# Nanobody edits against a Vagococcus HicB antitoxin

An aspartate set in a helix among aromatic and aliphatic side chains marks this site on the type II toxin-antitoxin system HicB family antitoxin from Vagococcus. More acidic residues lie nearby, along with a loop and strand that offer backbone hydrogen bonds. All structures and changes in binding here are predictions, and none has been measured.

Target: MKKIYPAVFSEEEAGGYYIQFPDLEGNGTQGDTLEEGLDFASDYLGIVLSDLVEHNESLPKPSNIKDISVKDDEFVTLIEVDLSEYIQDNRLSRTNTNIPVWLKTRAEKQGINFSKLLTEALMNKLEV

Starting nanobody: QVQLVETGGGLVQAGGSLRLSCAASGNNLKHMIFGWYRQAPGKQRELVAAIKYTGTANYADSVQGRFTISRDNAKNAVYLQMNSLTPEDTAVYFCNAERPFFGLSRRDLEYWGQGTQVTVSS

Co-folded model of the target and the binder:
Amino acid sequence: MKKIYPAVFSEEEAGGYYIQFPDLEGNGTQGDTLEEGLDFASDYLGIVLSDLVEHNESLPKPSNIKDISVKDDEFVTLIEVDLSEYIQDNRLSRTNTNIPVWLKTRAEKQGINFSKLLTEALMNKLEV
Amino acid sequence: QVQLVETGGGLVQAGGSLRLSCAASGNNLKHMIFGWYRQAPGKQRELVAAIKYTGTANYADSVQGRFTISRDNAKNAVYLQMNSLTPEDTAVYFCNAERPFFGLSRRDLEYWGQGTQVTVSS
């Protein structure tokens, strides 16, 4: 469950960065170095998005990076998180379904993983 | 979920030393800022020292130069070396872990241990 959102890094005079996400709740995070800032930003993204999922809320749509205005001491970058690392109830559950035989046969011949494909389709439909 | 367990408290004479240990368990501990707080009877809990994954530390003025916080990232352990103790250092000492996130309240971003008693006799 890879999610990517833009974040604004504001450079501080003493060094370090203040990081805010235009699309997320809260006031962001801070890092003393670029590397630390990227790590904390990814963790911030994971915590906020997982909280939404666990409360049955849809995820906000990421802003287009080109639409984000920055000041002279700021830059925008994309932050990635694997949301599966943050979801507390990620247990697998069995679901029985019926699909047309011709479709099942073709999918099996190509080695398609039905559980993975169904999970991805549900996530897309639910906007998570 | 993060769990914190303190050890190393006890009774010590003024001028003595103690070393507190905090064992941390849970996920994503790298992102946590660890700290030691203390609470004396009838007083508010106060920050003693804090440390980041990188080893960067800061201290309350009252303990600067006497106490040293350290972190063993391989063991997920945090230590507080307390030297030149005085009766005013008598308190329950708490291990704390928190994320440096601002303006969020929906998920637990801060964790506390149960505390360990430190008593400094004259």

Numbering runs sequentially along each chain, not by an antibody scheme. The binder's CDR3 initially reaches that aspartate, target Asp43, and its hydrophobic neighbours, while CDR1 and CDR2 meet target Asp32, Glu36 and Asp39. Every edit is to the binder, and each candidate is made from and compared with the working design, the best so far.

## 1. Arg99Tyr

With Arg99Tyr in CDR3, computed binding goes up. The arginine's salt bridge to target Asp43 becomes a hydrogen bond, and the ring adds target Phe40 to the packing on Asp43 and Ile47. Binder His31 and Tyr53 gain hydrogen bonds to target Asp43 and Asp39, respectively. A polar-tipped ring seems to suit this partly hydrophobic surface, and Tyr99 is kept.

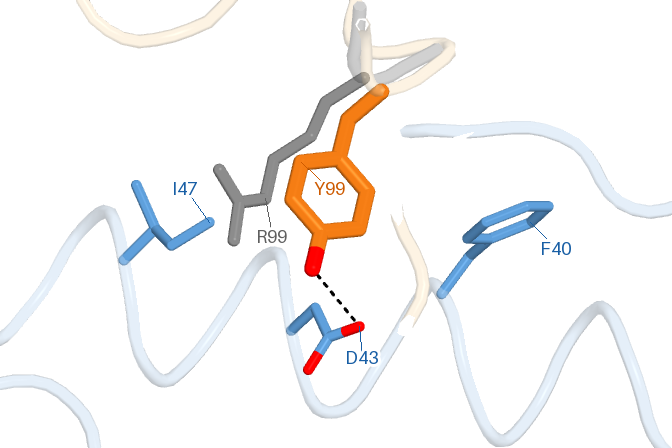
Arg99Tyr beside target Phe40, Asp43 and Ile47, with the old side chain gray, the new one orange and target residues blue. Each close-up shows one of several predicted models, with close polar atoms joined by dashes; only those that persist from model to model count as bonds in the text.

## 2. Phe102Ile

Phe102Ile, in CDR3, sends computed binding down. The backbone hydrogen bonds to target Asn27 and Gly28 survive, but isoleucine no longer touches target Thr29 or Gln30, probably because it lacks the ring's reach along the strand. Phe102 stays.

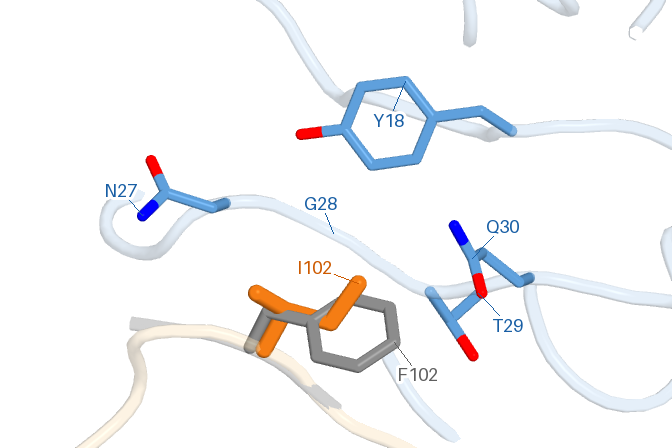
Phe102Ile with target Tyr18, Asn27, Gly28, Thr29 and Gln30.

## 3. Tyr53His/Arg106Val/Leu109Ile

Computed binding goes down for Tyr53His/Arg106Val/Leu109Ile. In CDR2, His53 still hydrogen-bonds to target Asp39 but shifts its packing to Phe40. In CDR3, Val106 gives up the salt bridge to target Asp51, and position 109 remains peripheral. Binder Arg107 gains a salt bridge to target Glu54. No single edit can be blamed, and none is kept.

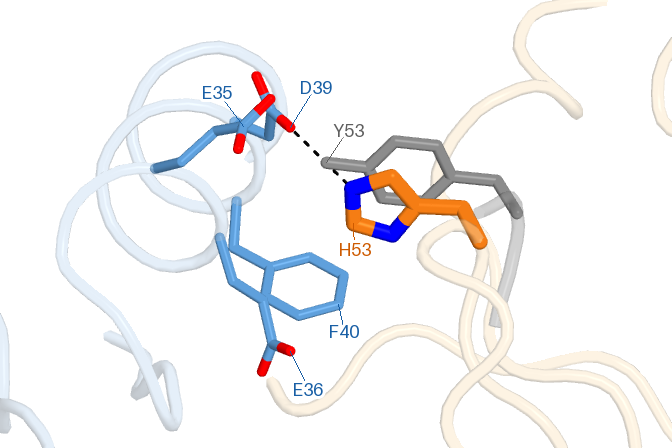
Tyr53His with target Glu35, Glu36, Asp39 and Phe40.

## 4. Tyr53Leu

Tyr53Leu lowers computed binding. Tyrosine packs against target Asp39 and hydrogen-bonds to it, whereas leucine makes no lasting contact. A purely nonpolar side chain likely has little to offer this acidic patch, so Tyr53 remains.

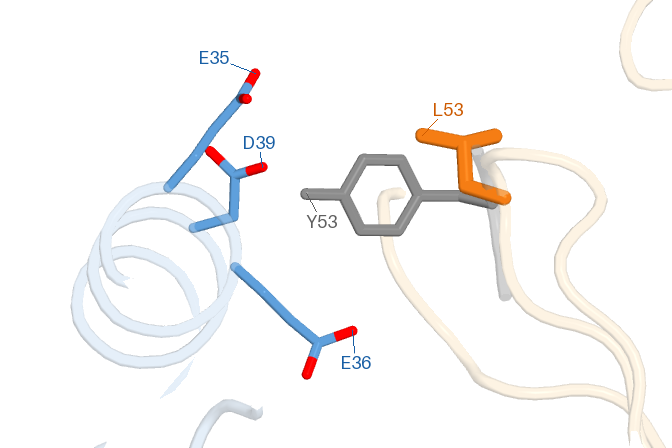
Tyr53Leu near target Glu35, Glu36 and Asp39.

## 5. Asn28Ser

After Asn28Ser in CDR1, computed binding goes down. Serine keeps the contact with target Tyr86 and adds Ile47, so the local contacts do not explain the drop. The cost may lie in CDR3, which loses Tyr99's packing on target Asp43, Leu104's on Gly26 and Arg106's salt bridge to Asp51. Asn28 is retained.

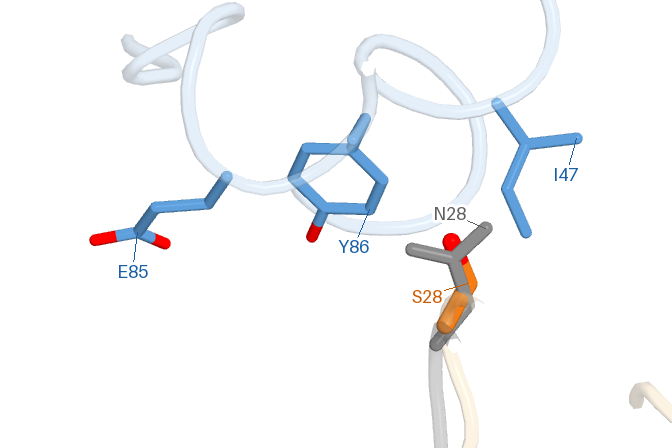
Asn28Ser with target Ile47, Glu85 and Tyr86.

## 6. Pro100Leu

The CDR3 edit Pro100Leu takes computed binding down. The backbone hydrogen bond to target Thr29 persists, but the side chain moves from target Phe40 to Gln30, and binder Tyr53 loses its hydrogen bond. Proline may both fit Phe40 and stiffen the loop, and it stays.

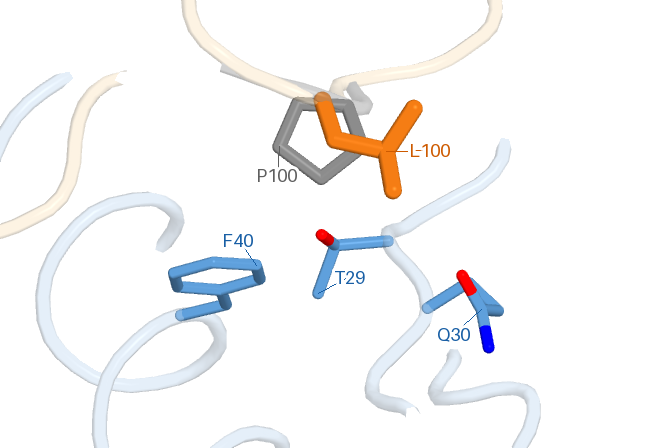
Pro100Leu with target Thr29, Gln30 and Phe40.

## 7. Asn27Asp/Tyr53Val/Leu104Lys

With Asn27Asp/Tyr53Val/Leu104Lys, computed binding goes far down, and no reliable complex emerges. Binder Asn27, in CDR1, only grazes the target, but Tyr53 bonds to target Asp39, and CDR3's Leu104 rests on target Gly26, Tyr44 and Val48. A charge on that hydrophobic patch is one plausible cost among several. The candidate is dropped.

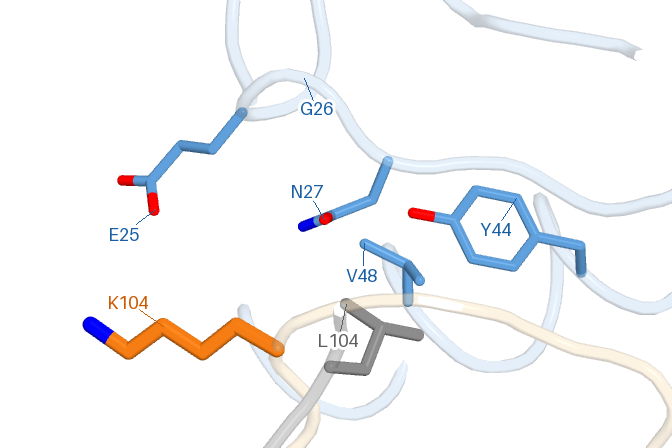
Leu104Lys near target Glu25, Gly26, Asn27, Tyr44 and Val48.

## 8. Phe101Tyr

Computed binding goes up with Phe101Tyr in CDR3. The ring still lies against target Thr29, Asp43, Tyr44 and Ile47, now also touches Phe40, and gains a hydrogen bond to Asp43. Binder His31 adds a bond to target Asp39, while Lys52, Tyr99 and Leu104 shed some packing. The hydroxyl appears to satisfy the carboxylate without displacing the ring. Tyr101 joins the working design.

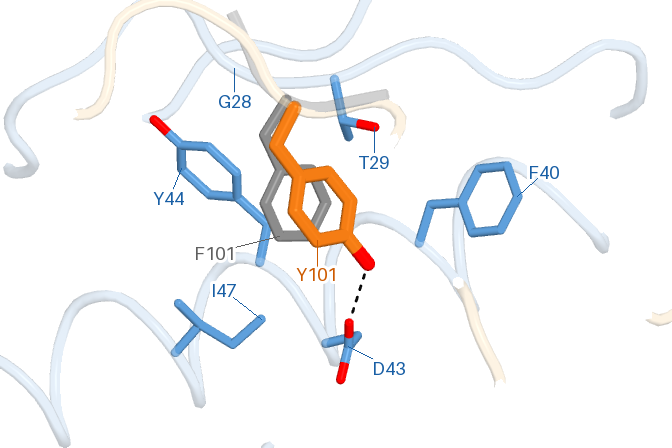
Phe101Tyr among target Gly28, Thr29, Phe40, Asp43, Tyr44 and Ile47.

## 9. Tyr53Phe/Tyr99Leu/Tyr101Val

Tyr53Phe/Tyr99Leu/Tyr101Val brings computed binding sharply down and leaves the binder's placement uncertain. The edits remove hydroxyls that bond to target Asp39 and Asp43, along with the rings at 99 and 101. Valine is probably too small to replace Tyr101, though its effect is not isolated. The tyrosines stay.

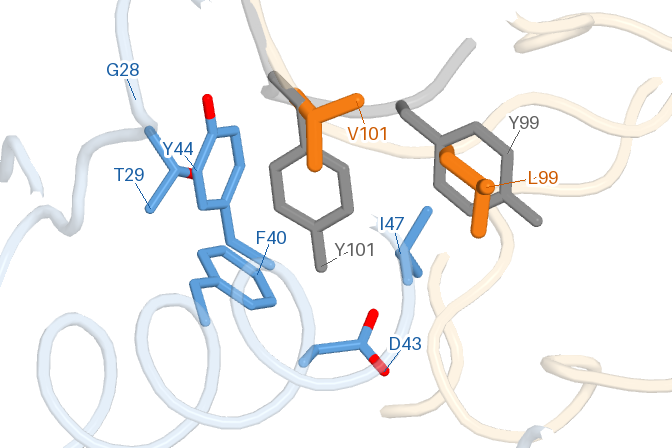
Tyr101Val and Tyr99Leu with target Gly28, Thr29, Phe40, Asp43, Tyr44 and Ile47.

## 10. Phe34Met/Arg106Glu/Arg107Leu

For Phe34Met/Arg106Glu/Arg107Leu, computed binding goes up. Position 34, in CDR1, has no stable target contact before or after. In CDR3, the arginines at 106 and 107 form salt bridges to target Glu57 and Asp51, respectively; after the edits, Glu106 leaves the interface and Leu107 packs against Asp51.

Binder Asn28 gains a hydrogen bond to target Asp43, Lys52 and Leu104 recover their packing, and Tyr53 loses its bond to Asp39. Exposed salt bridges may be worth less than this resettling, but credit cannot be divided among the edits. All three carry forward.

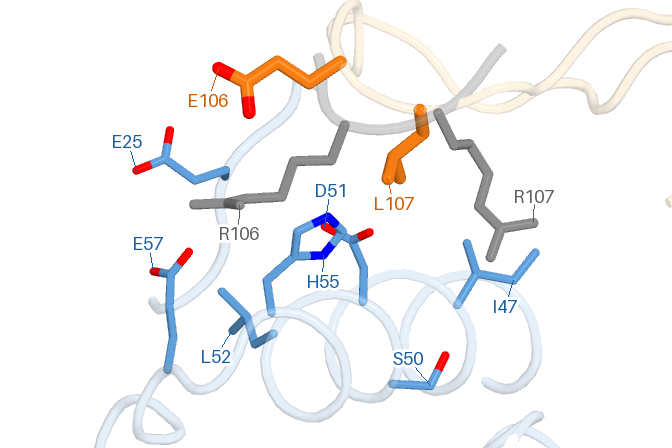
Arg107Leu and Arg106Glu with target Glu25, Ile47, Ser50, Asp51, Leu52, His55 and Glu57.

## 11. Pro100Arg

Pro100Arg moves computed binding down. Arginine keeps the backbone bond to target Thr29 and adds salt bridges to Asp32 and Glu36, yet, like leucine, it trades Phe40 for Gln30. Charge pairing apparently cannot make up for proline's fit or rigidity. Pro100 remains.

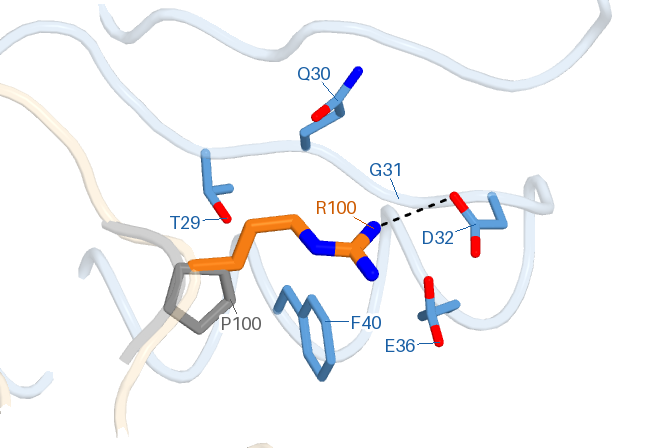
Pro100Arg with target Thr29, Gln30, Gly31, Asp32, Glu36 and Phe40.

## 12. Tyr101Phe

On the reversion Tyr101Phe, computed binding goes down. The ring touches the same target residues but loses its hydrogen bond to Asp43. Binder Asn28 and His31 also each lose a bond, although Tyr53 and Tyr99 regain contacts. This supports a role for the hydroxyl, perhaps in organizing nearby polar groups. Tyr101 is kept.

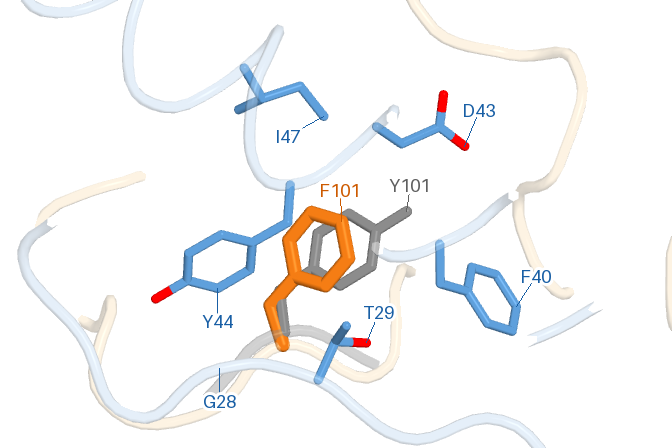
Tyr101Phe among target Gly28, Thr29, Phe40, Asp43, Tyr44 and Ile47.

## 13. Leu104Ile

Leu104Ile reduces computed binding. Leucine spans target Gly26, Tyr44 and Val48, but isoleucine reaches only Tyr44. Both are hydrophobic, so shape is the likely difference, with isoleucine branching closer to the backbone. Leu104 stays.

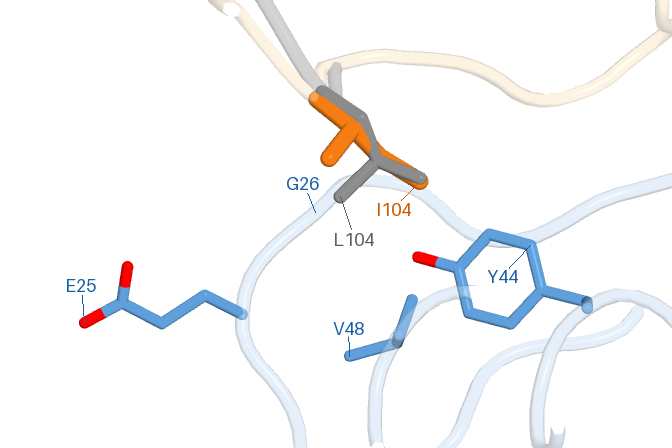
Leu104Ile with target Glu25, Gly26, Tyr44 and Val48.

## 14. Phe102Tyr/Leu107Tyr/Leu109Lys

Computed binding goes down steeply with Phe102Tyr/Leu107Tyr/Leu109Lys. Tyr102 keeps the backbone bonds, adding packing on target Tyr18 and a hydrogen bond to Gln30. Position 107 shifts from target Asp51 to Ile47, which binder Tyr99 stops touching, and Lys109 makes no lasting contact. Binder Asn28 loses its bond to target Asp43. These shifts do not readily explain so large a drop. The edits are discarded.

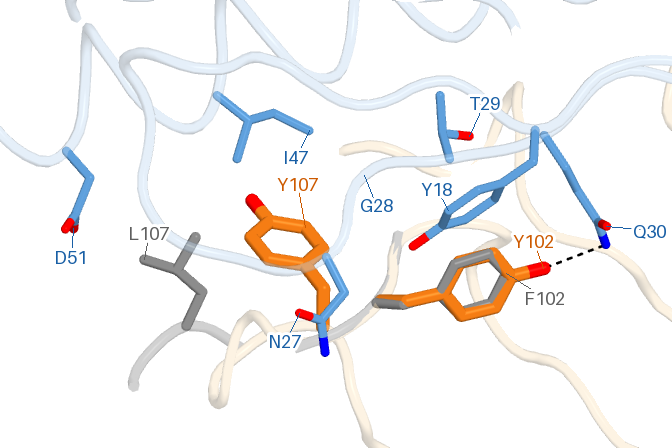
Phe102Tyr and Leu107Tyr with target Tyr18, Asn27, Gly28, Thr29, Gln30, Ile47 and Asp51.

## 15. Pro100Glu/Tyr101Asp/Leu104Phe

Under Pro100Glu/Tyr101Asp/Leu104Phe, computed binding goes far down, with no dependable binding mode. Carboxylates replace side chains that pack on target Phe40, close to Asp43, and position 104 grows bulkier. Repulsion and lost packing are both plausible causes. The working design is unchanged.

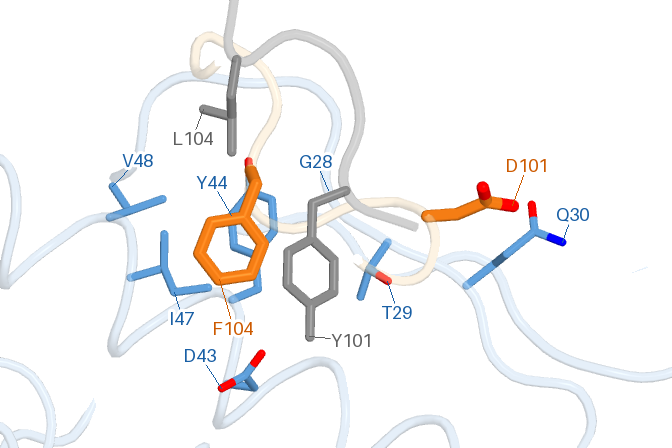
Leu104Phe and Tyr101Asp, laid onto the earlier design's pose, with target Gly28, Thr29, Gln30, Asp43, Tyr44, Ile47 and Val48.

## 16. Lys52Ile/Gly103His/Leu104Tyr

Lys52Ile/Gly103His/Leu104Tyr drives computed binding far down, and the complex cannot be modelled with confidence. Isoleucine in CDR2 cannot form lysine's salt bridges to target Asp32 and Glu36, while the larger CDR3 side chains may crowd target Gly26 and Asn27. These effects cannot be separated, and no edit is kept.

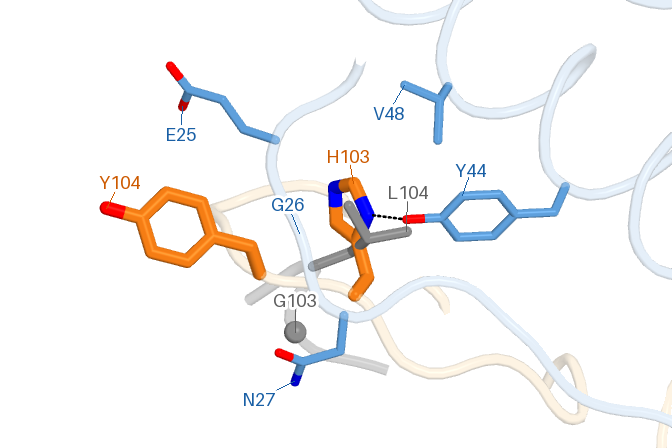
Leu104Tyr and Gly103His near target Glu25, Gly26, Asn27, Tyr44 and Val48.

## 17. Tyr101His

With Tyr101His, computed binding goes down a long way, leaving no trustworthy structure. Histidine can hydrogen-bond, but its smaller, more polar ring probably cannot cover target Phe40, Tyr44 and Ile47 while reaching Asp43. Tyr101 remains.

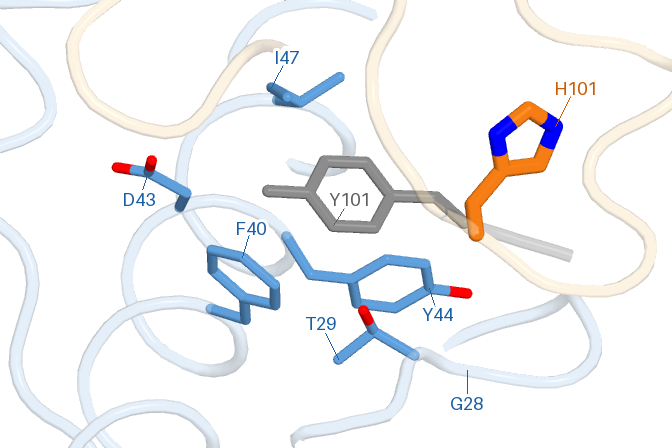
Tyr101His with target Gly28, Thr29, Phe40, Asp43, Tyr44 and Ile47.

## 18. Tyr101Trp

Tyr101Trp lowers computed binding greatly, again without a settled complex. The indole may be too wide for the space between target Thr29 and the helix, and its donor sits differently from tyrosine's hydroxyl. Tyr101 stays.

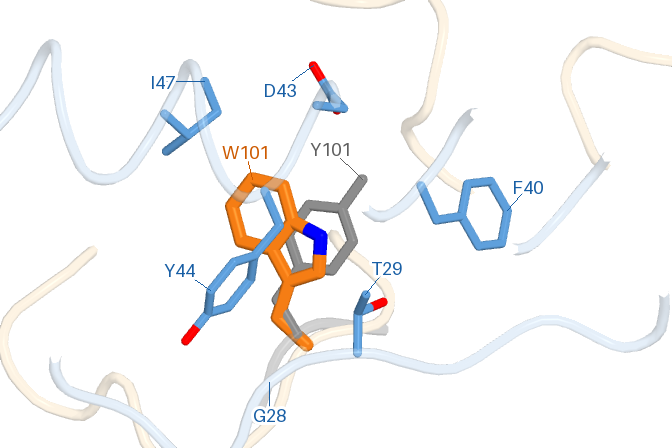
Tyr101Trp with target Gly28, Thr29, Phe40, Asp43, Tyr44 and Ile47.

## The final design

Candidate 10 is the overall best, carrying Phe34Met/Arg99Tyr/Phe101Tyr/Arg106Glu/Arg107Leu. Its computed binding is far above the starting nanobody's, and its interface is predicted with confidence.

Final sequence: QVQLVETGGGLVQAGGSLRLSCAASGNNLKHMIMGWYRQAPGKQRELVAAIKYTGTANYADSVQGRFTISRDNAKNAVYLQMNSLTPEDTAVYFCNAEYPYFGLSELDLEYWGQGTQVTVSS

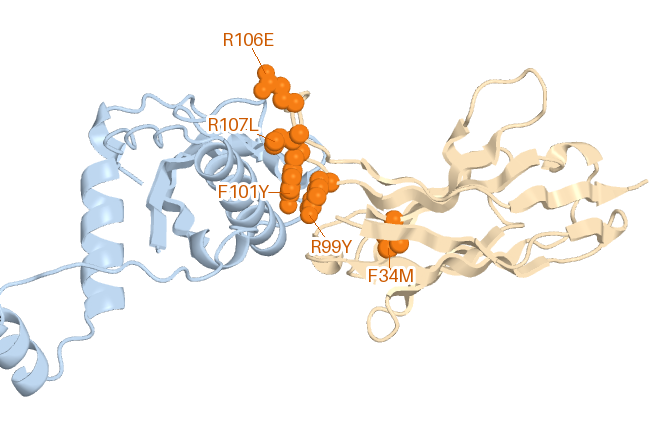
The whole final complex, with the target pale blue, the binder pale orange and side chains that differ from the start as orange spheres.

## What this target wants

The predictions favor an interface carried by CDR3. At binder position 101 they prefer tyrosine, which packs between target Thr29, Phe40, Tyr44 and Ile47 and hydrogen-bonds to Asp43. Phenylalanine does less well, and histidine and tryptophan much less. Around it they favor tyrosine over arginine at 99, proline at 100 against target Phe40, phenylalanine at 102 along the strand with its backbone bonded to target Asn27 and Gly28, and leucine at 104 across target Gly26, Tyr44 and Val48.

Outside CDR3, the favored design meets the target's acids with hydrogen bonds from Asn28 and His31 and salt bridges from Lys52, though the latter two residues are never edited alone. Tyrosine is preferred to leucine at 53. The predictions argue against resizing the ring at 101, substituting isoleucine at 102 or 104, and giving up close packing for extra salt bridges, even on a surface this acidic.